Interviewer: The target is an HTH domain-containing protein from Chloroflexota: MFGNKQRKQERLQEIAEVLQQHEAISQAALARQLQMNRATLHKDLADLEKAGILLAEDDAGRLSLFSWRRRR

The starting antibody Fv, numbered sequentially along its heavy (H:) and light (L:) chains, is: VH: EVKLQESGGGLVQPGGSMKLSCVASGFDFGDYVMSWVRQSPEKGLEWVAEIFVQFLNYATHYAESVKGKFIISRDDSKSRLYLQMNSLRAEDTGIYYCVLLTADKGWQFYWGQGTSVTVSS VL: DIQLTQSPAFMAASPGEKVTITCSVSSSVHTKFFHWYQQKSETSPKPWIYGASNLASGVPVRFSGSGSGTSYSLTISSMEAEDAATYYCQQIYDGLWTFGGGTKLEIK

Here is the predicted structure of the unmutated complex.
Amino acid sequence: MFGNKQRKQERLQEIAEVLQQHEAISQAALARQLQMNRATLHKDLADLEKAGILLAEDDAGRLSLFSWRRRR
Amino acid sequence: EVKLQESGGGLVQPGGSMKLSCVASGFDFGDYVMSWVRQSPEKGLEWVAEIFVQFLNYATHYAESVKGKFIISRDDSKSRLYLQMNSLRAEDTGIYYCVLLTADKGWQFYWGQGTSVTVSS
Amino acid sequence: DIQLTQSPAFMAASPGEKVTITCSVSSSVHTKFFHWYQQKSETSPKPWIYGASNLASGVPVRFSGSGSGTSYSLTISSMEAEDAATYYCQQIYDGLWTFGGGTKLEIK
Repeated sequence: MFGNKQRKQERLQEIAEVLQQHEAISQAALARQLQMNRATLHKDLADLEKAGILLAEDDAGRLSLFSWRRRR
Repeated sequence: EVKLQESGGGLVQPGGSMKLSCVASGFDFGDYVMSWVRQSPEKGLEWVAEIFVQFLNYATHYAESVKGKFIISRDDSKSRLYLQMNSLRAEDTGIYYCVLLTADKGWQFYWGQGTSVTVSS
Repeated sequence: DIQLTQSPAFMAASPGEKVTITCSVSSSVHTKFFHWYQQKSETSPKPWIYGASNLASGVPVRFSGSGSGTSYSLTISSMEAEDAATYYCQQIYDGLWTFGGGTKLEIK
């Protein structure tokens, strides 16, 4: 099996790919699409922001890639 | 301890080219988005460019004012960030900073000391 | 066009005085994307307050930040000589970093 760092990076990549596919997506829908536990997803989202991959949240609590998605 | 050190600045004529470098230490460089910011008396602080990590295909974004003439790049094996600057004009004059933004234990912004670029005849 | 307007552009304060610096933004986002920097001459900007109100590491507790939406402020409860510097506000909006023009604060 691969190391813990490689497995986490693969999850982070998958999360980012789903976020790129949606203008906005709820954490519940994101967890369902990724077949992830909500607590694990919450920690992985924090790891994305640790890397400087910023997330935005709208009034309904839906997520988007803030530092990427809306650039011109 | 996070350290960022820029180099490669100097005097260049209009239309010329210059490549800036930033050496990073004290963190796992390849895991972080990296940015360039510049500062001049006339325009103040201006964000210039950012480059993402390998698992996001090293995606890049640029300020409109430099799009098409500056190229940000990185070499994760050497912990170096680069900025290739082409078609330089007087308005590109300023101090160029290598910047790390991370949301680890709060928002943390690490700036290098800067390297000075002067575009003048 | 995102624009950050700082006020005043410069001011002086006596030791012990309360200081308030303001920043107006043209388009607001969540306060987590609004920050303040301190810059002294010949040095790079230093993170000072992040997310509108959280002090960066090592920042004296006499500093505070407040605001939301389009109006933000940085306050020094009691001015000290070492607080003389230029202060910049910053917003990250849609991934773009935009900075205010700065407020130069001097000690009397």

Designer: All structures and binding changes here are a computer model's predictions, not measurements.

Interviewer: The first step is H:Y32H + L:H30E + L:L96R. H:Y32, in CDR-H1, rests against target K50 and A51, while the other two have no steady contact.

Designer: It comes out ahead in the prediction and becomes the parent sequence. H:H32 and L:E30 hydrogen-bond to the target backbone at K50 and E57. Those bonds may outweigh a lost salt bridge from H:D28 to target K5 and the like charges of L:R96 and target R70, but no single mutation can be credited.

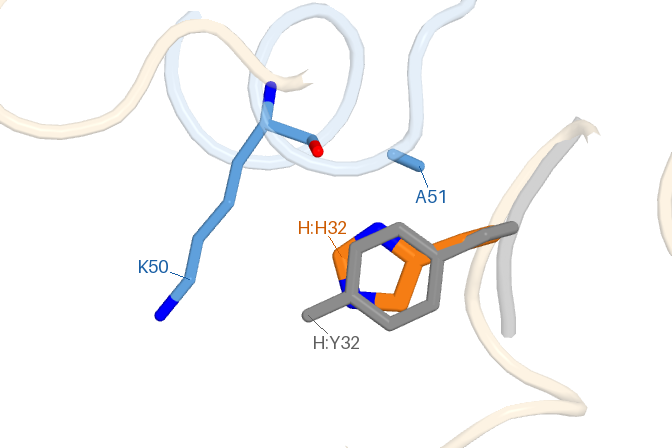
H:Y32H beside K50 and A51, with the old side chain gray, the new one orange and target residues blue. Only one of the repeated predictions is pictured each time, with dashes for its possible hydrogen bonds; a bond that most other predictions lack is treated as absent in the text.

Interviewer: What about H:A103V, in CDR-H3? The alanine touches target E49 and pairs with it backbone to backbone.

Designer: By the model, it is more likely to bind, so valine stays. It keeps those contacts and adds a backbone bond to target K50. Its compact, branched side chain may settle the loop against this helix end.

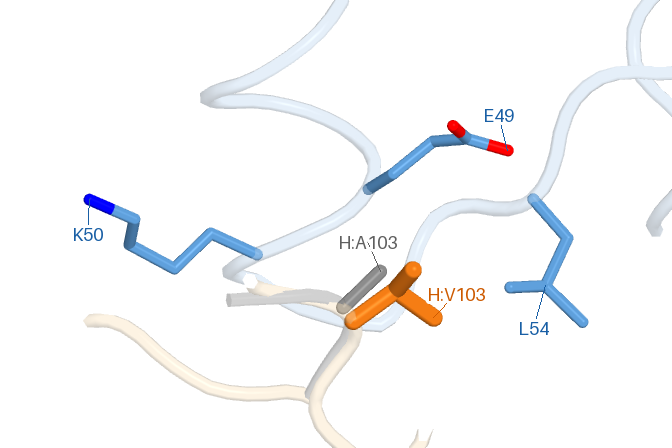
H:A103V with target E49, K50 and L54.

Interviewer: Next, H:D31E + L:D94E. H:D31 forms a salt bridge with target K5, and L:D94 grazes target F66 through R69.

Designer: The prediction is level, and the parent stands. The bridge survives and L:E94 stays peripheral, so longer acids seem to add nothing.

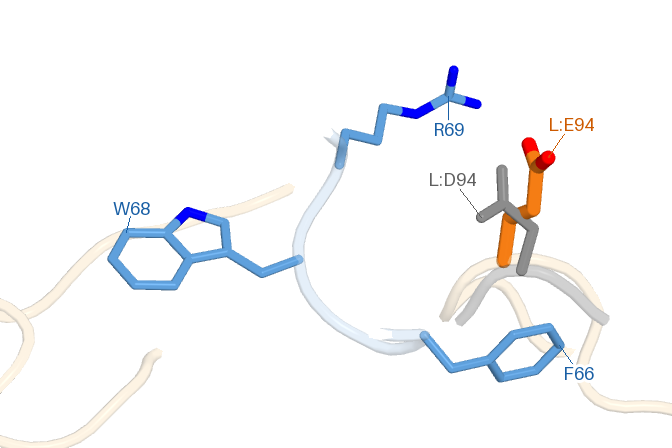
L:D94E with target F66, W68 and R69.

Interviewer: And H:V103Y + L:I92V? H:V103 bonds to target E49 and K50, and L:I92, in CDR-L3, lies against target L54 and F66.

Designer: That is computed to be unfavorable. Tyrosine keeps both backbone bonds, but L:V92 and H:L101 lose touch with target L54. Reduced hydrophobic packing there may be the cost.

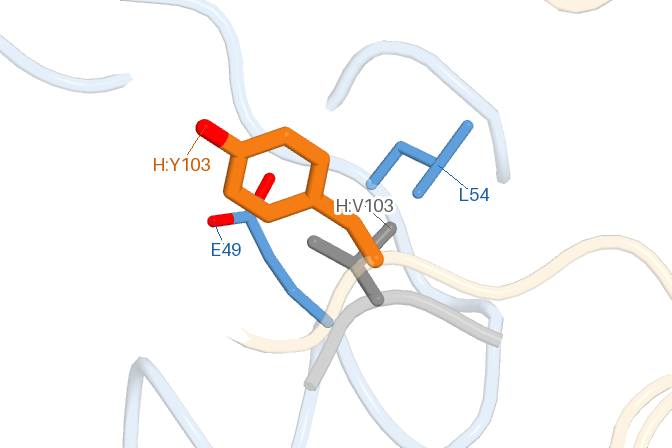
H:V103Y with target E49 and L54.

Interviewer: What does H:L101Y do? This CDR-H3 leucine sits against target L54.

Designer: It makes little predicted difference and is not kept. Tyrosine still covers target L54, and it touches G52 and bonds to its backbone, without a clear gain.

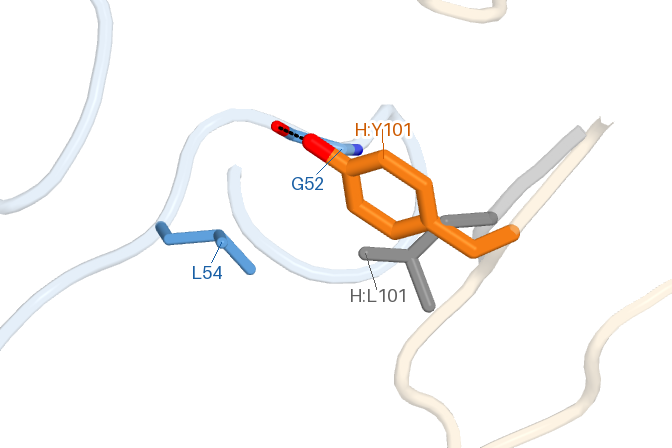
H:L101Y with target G52 and L54.

Interviewer: Now H:L101Y + L:E30L, which also replaces the CDR-L1 glutamate bonded to target E57's backbone.

Designer: The pair is computed to be favorable, and both join the parent sequence. H:Y101 makes the same contacts as before, while L:L30 only brushes target A56 and F66. L:Y93 gains contact with F66 as L:I92 loses its packing. Since tyrosine alone is neutral, the gain seems to need L:E30L, perhaps because it removes an acid near target E57.

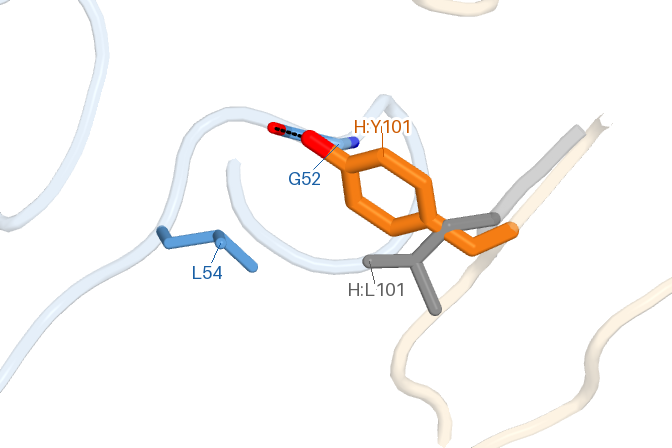
H:L101Y, made alongside L:E30L, with target G52 and L54.

Interviewer: Then H:F52W + L:F33L. H:F52, in CDR-H2, meets target I53, S67 and W68. L:F33, in CDR-L1, covers target L54, A56 and F66.

Designer: It falls far behind in the prediction. Tryptophan loses target S67, and leucine keeps only F66. Nearby, H:F55 and H:L56 shed contacts too. The larger ring may displace CDR-H2 while leucine underfills its patch, though the effects cannot be separated.

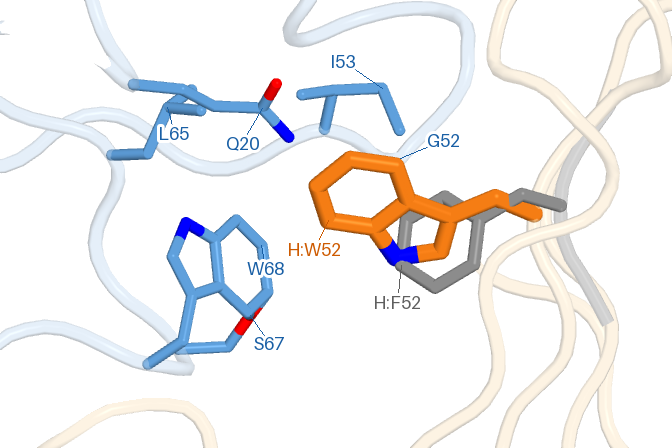
H:F52W with target Q20, G52, I53, L65, S67 and W68.

Interviewer: How about L:Y93F + L:R96L? The tyrosine leans on target F66, and the arginine has no steady partner.

Designer: The model sees about the same chance of binding, so neither stays. L:F93 only skims target F66 and L:L96 finds no partner, suggesting little depends on either.

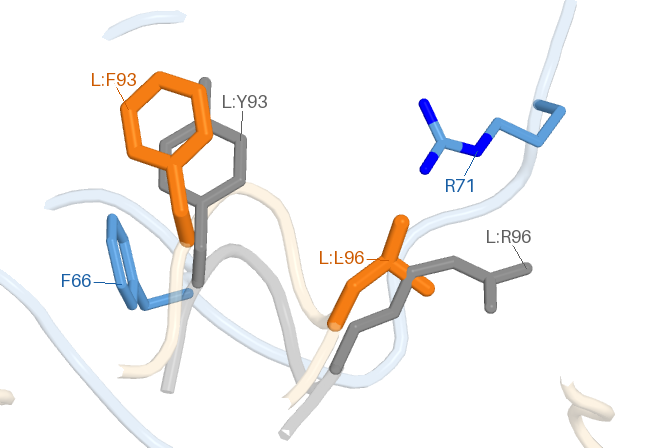
L:Y93F + L:R96L with target F66 and R71.

Interviewer: Next is H:H32F + H:F52Y. H:H32 bonds to target K50's backbone, and H:F52 contacts target I53, S67 and W68.

Designer: A predicted tie, leaving the parent unchanged. H:F32 trades its bond for packing on target K50 and A51. H:Y52 still lies against I53 and W68, and hydrogen-bonds to S67 and the W68 backbone. Similar rings appear acceptable at both sites.

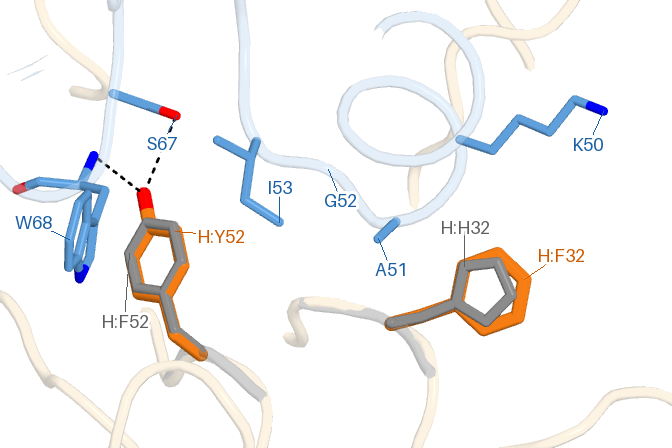
H:H32F + H:F52Y with target K50, A51, G52, I53, S67 and W68.

Interviewer: What of H:F55R + H:W107L + L:F33E? H:F55, in CDR-H2, nestles among target Q9, L12, Q13 and L48. The other two both touch target L54.

Designer: This is far less likely to bind, by the model, which cannot place the antibody with confidence. There are no reliable contacts to read. Losing three aromatic rings and putting two charges against largely nonpolar surfaces is a plausible cause.

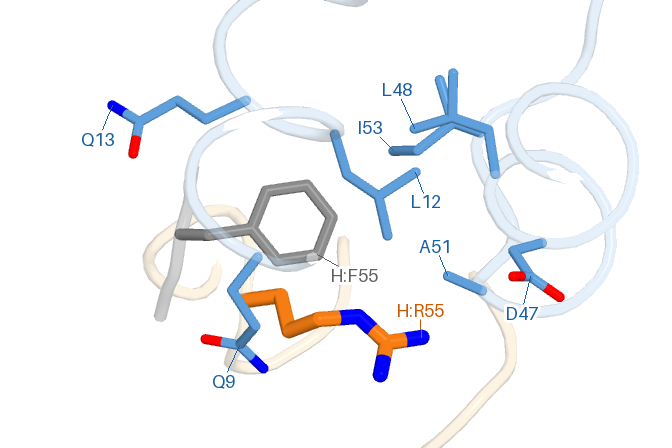
H:F55R with target Q9, L12, Q13, D47, L48, A51 and I53.

Interviewer: And H:Y101S + L:L30F + L:F33W? H:Y101 covers target G52 and L54, L:L30 brushes A56 and F66, and L:F33 spans L54, A56 and F66.

Designer: It is computed to be strongly unfavorable. L:F30 packs against target A56 and F66, and L:W33 reaches E49 and bonds to the L55 backbone. But H:S101 hardly reaches G52, and H:V103 and L:K32 each lose a backbone bond. Larger light-chain rings apparently cannot offset those losses, and may cause some.

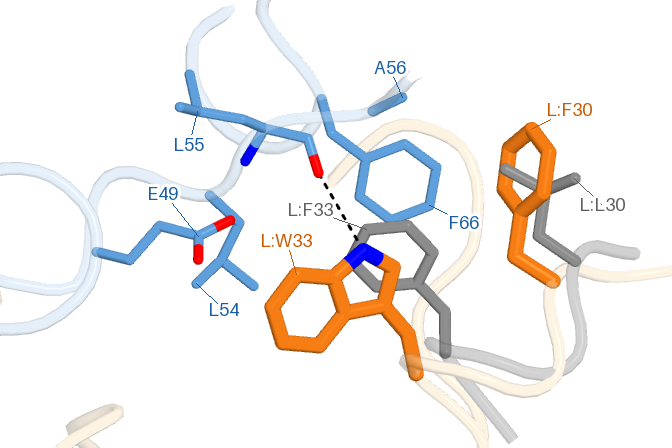
L:L30F + L:F33W with target E49, L54, L55, A56 and F66.

Interviewer: What about L:Y93L alone, replacing the ring that leans on target F66?

Designer: The prediction hardly moves, and tyrosine stays. Leucine also packs against target F66, so a ring seems optional.

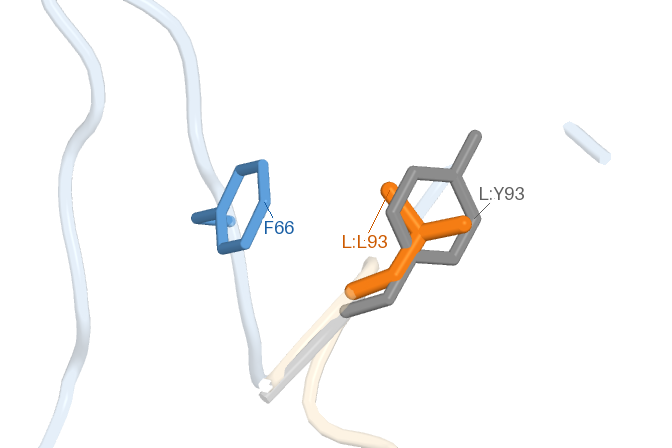
L:Y93L with target F66.

Interviewer: Now H:V103A + L:K32R. The valine bonds to target E49 and K50. The lysine forms a salt bridge with E49 and bonds to the L55 backbone.

Designer: The model puts it behind the parent. Arginine preserves both interactions, but alanine loses the bond to target K50, and H:Y101 leaves G52. Given valine's earlier gain, the reversal is the likelier cause.

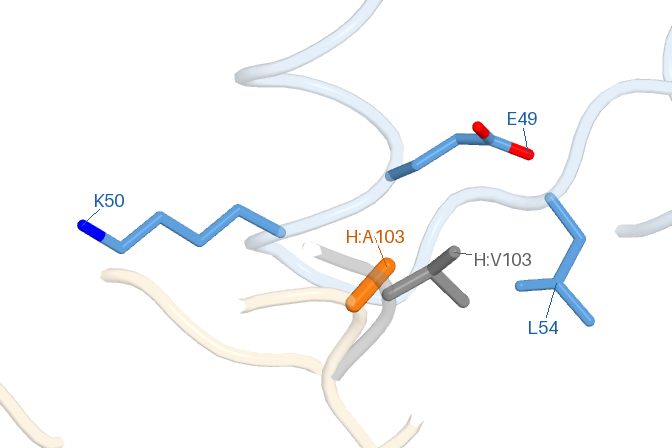
H:V103A with target E49, K50 and L54.

Interviewer: And H:D31Y, at the aspartate paired with target K5?

Designer: It is computed to be neutral and is set aside. Tyrosine touches target A51 and bonds to the D47 backbone, which may compensate for the lost salt bridge.

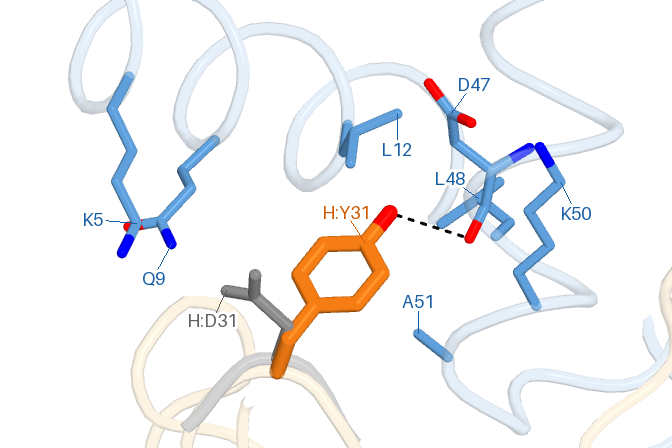
H:D31Y with target K5, Q9, L12, D47, L48, K50 and A51.

Interviewer: Then H:F55M + H:D104G. The phenylalanine sits among target Q9, L12, Q13 and L48, and the aspartate rests against K50.

Designer: Binding becomes much less likely, by the model. Methionine no longer reaches target L48, and glycine merely grazes A46. H:V33's backbone bond also moves from target A51 to K50. Poorer filling or a looser CDR-H3 could each shift the fit.

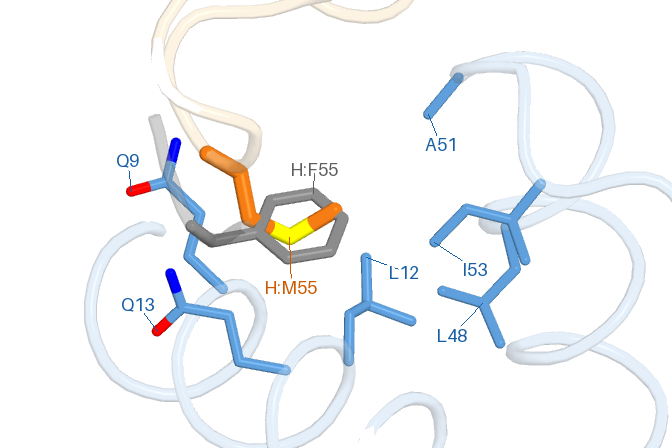
H:F55M with target Q9, L12, Q13, L48, A51 and I53.

Interviewer: What does H:F52E do to the site facing target I53, S67 and W68?

Designer: It comes out behind in the prediction. Glutamate scarcely touches target W68, and H:L56 loses that contact, although H:W47 and H:E50 pick it up. A charged side chain probably cannot replace a ring against these nonpolar residues.

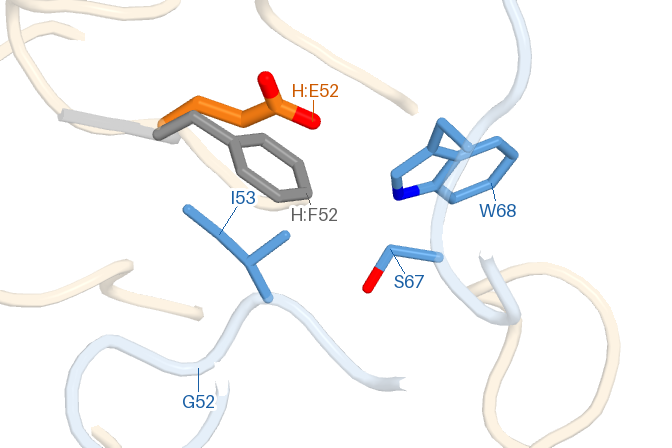
H:F52E with target G52, I53, S67 and W68.

Interviewer: How about H:L56E + H:V103I? The CDR-H2 leucine touches target I53 and W68, and the valine bonds to E49 and K50.

Designer: The computed effect is heavily unfavorable. Glutamate loses target W68. Isoleucine packs against A46 and K50 but makes neither backbone bond, and H:V33 again shifts to K50. Both the charge and the extra bulk could contribute.

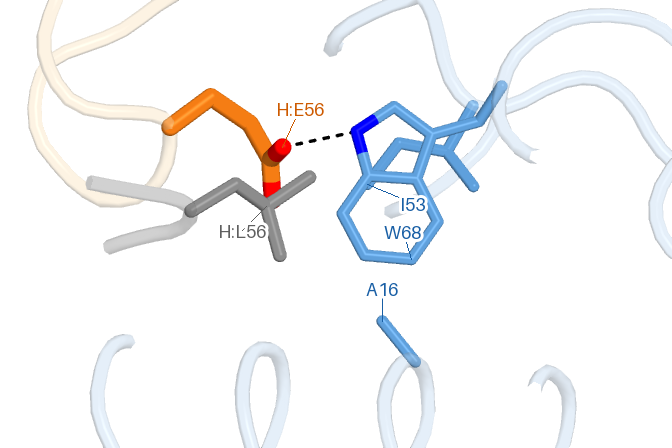
H:L56E with target A16, I53 and W68.

Interviewer: And H:Y101Q, replacing the tyrosine over target G52 and L54?

Designer: By the model, it is less likely to bind. Glutamine leaves target L54 and only brushes G52. Leucine and tyrosine both cover L54, whereas serine and glutamine do not, so hydrophobic bulk seems to matter.

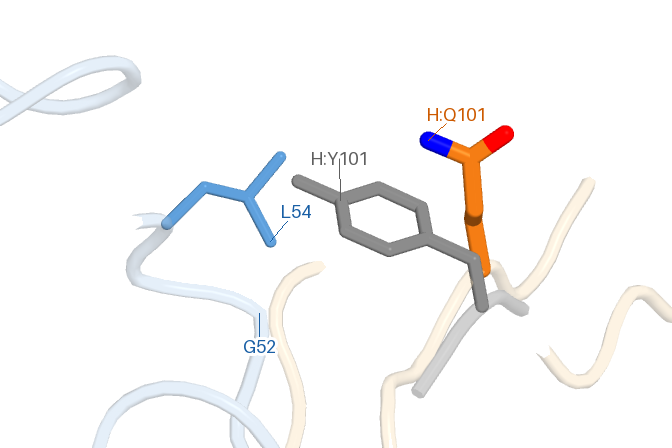
H:Y101Q with target G52 and L54.

Interviewer: Which design is best overall?

Designer: The parent from the sixth step, carrying H:Y32H + H:L101Y + H:A103V + L:H30L + L:L96R. It comes out far ahead of the start, with a confidently predicted interface: VH: EVKLQESGGGLVQPGGSMKLSCVASGFDFGDHVMSWVRQSPEKGLEWVAEIFVQFLNYATHYAESVKGKFIISRDDSKSRLYLQMNSLRAEDTGIYYCVLYTVDKGWQFYWGQGTSVTVSS VL: DIQLTQSPAFMAASPGEKVTITCSVSSSVLTKFFHWYQQKSETSPKPWIYGASNLASGVPVRFSGSGSGTSYSLTISSMEAEDAATYYCQQIYDGRWTFGGGTKLEIK

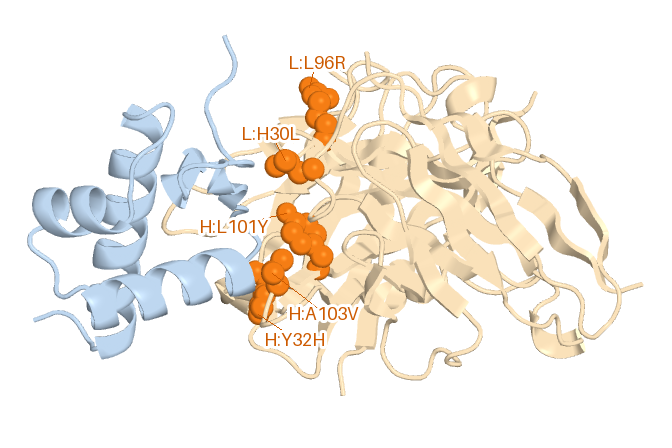
The final complex, with the target pale blue, the binder pale orange and side chains that differ from the start as orange spheres.

Interviewer: What does this target want from a binder?

Designer: The predictions favor backbone hydrogen bonds along target E49 to G52, made by H:H32, H:V33 and H:101 to H:103, with valine the best fit tried at H:103. L:K32 supplies a positive charge for target E49.

Around these, they favor hydrophobic cover: phenylalanine or tyrosine at H:52 and leucine at H:56 for target I53 and W68, and a bulky residue at H:101, beside H:W107, for L54. H:F55 against target L12 and L48, and L:F33 against L54 and F66, also look worth keeping, though they are only changed in combinations.

H:31, L:93, L:94 and L:96 appear tolerant. The predictions argue against charges on the hydrophobic patches, polar replacements such as glutamine at H:101, and changes that shift the backbone pairing.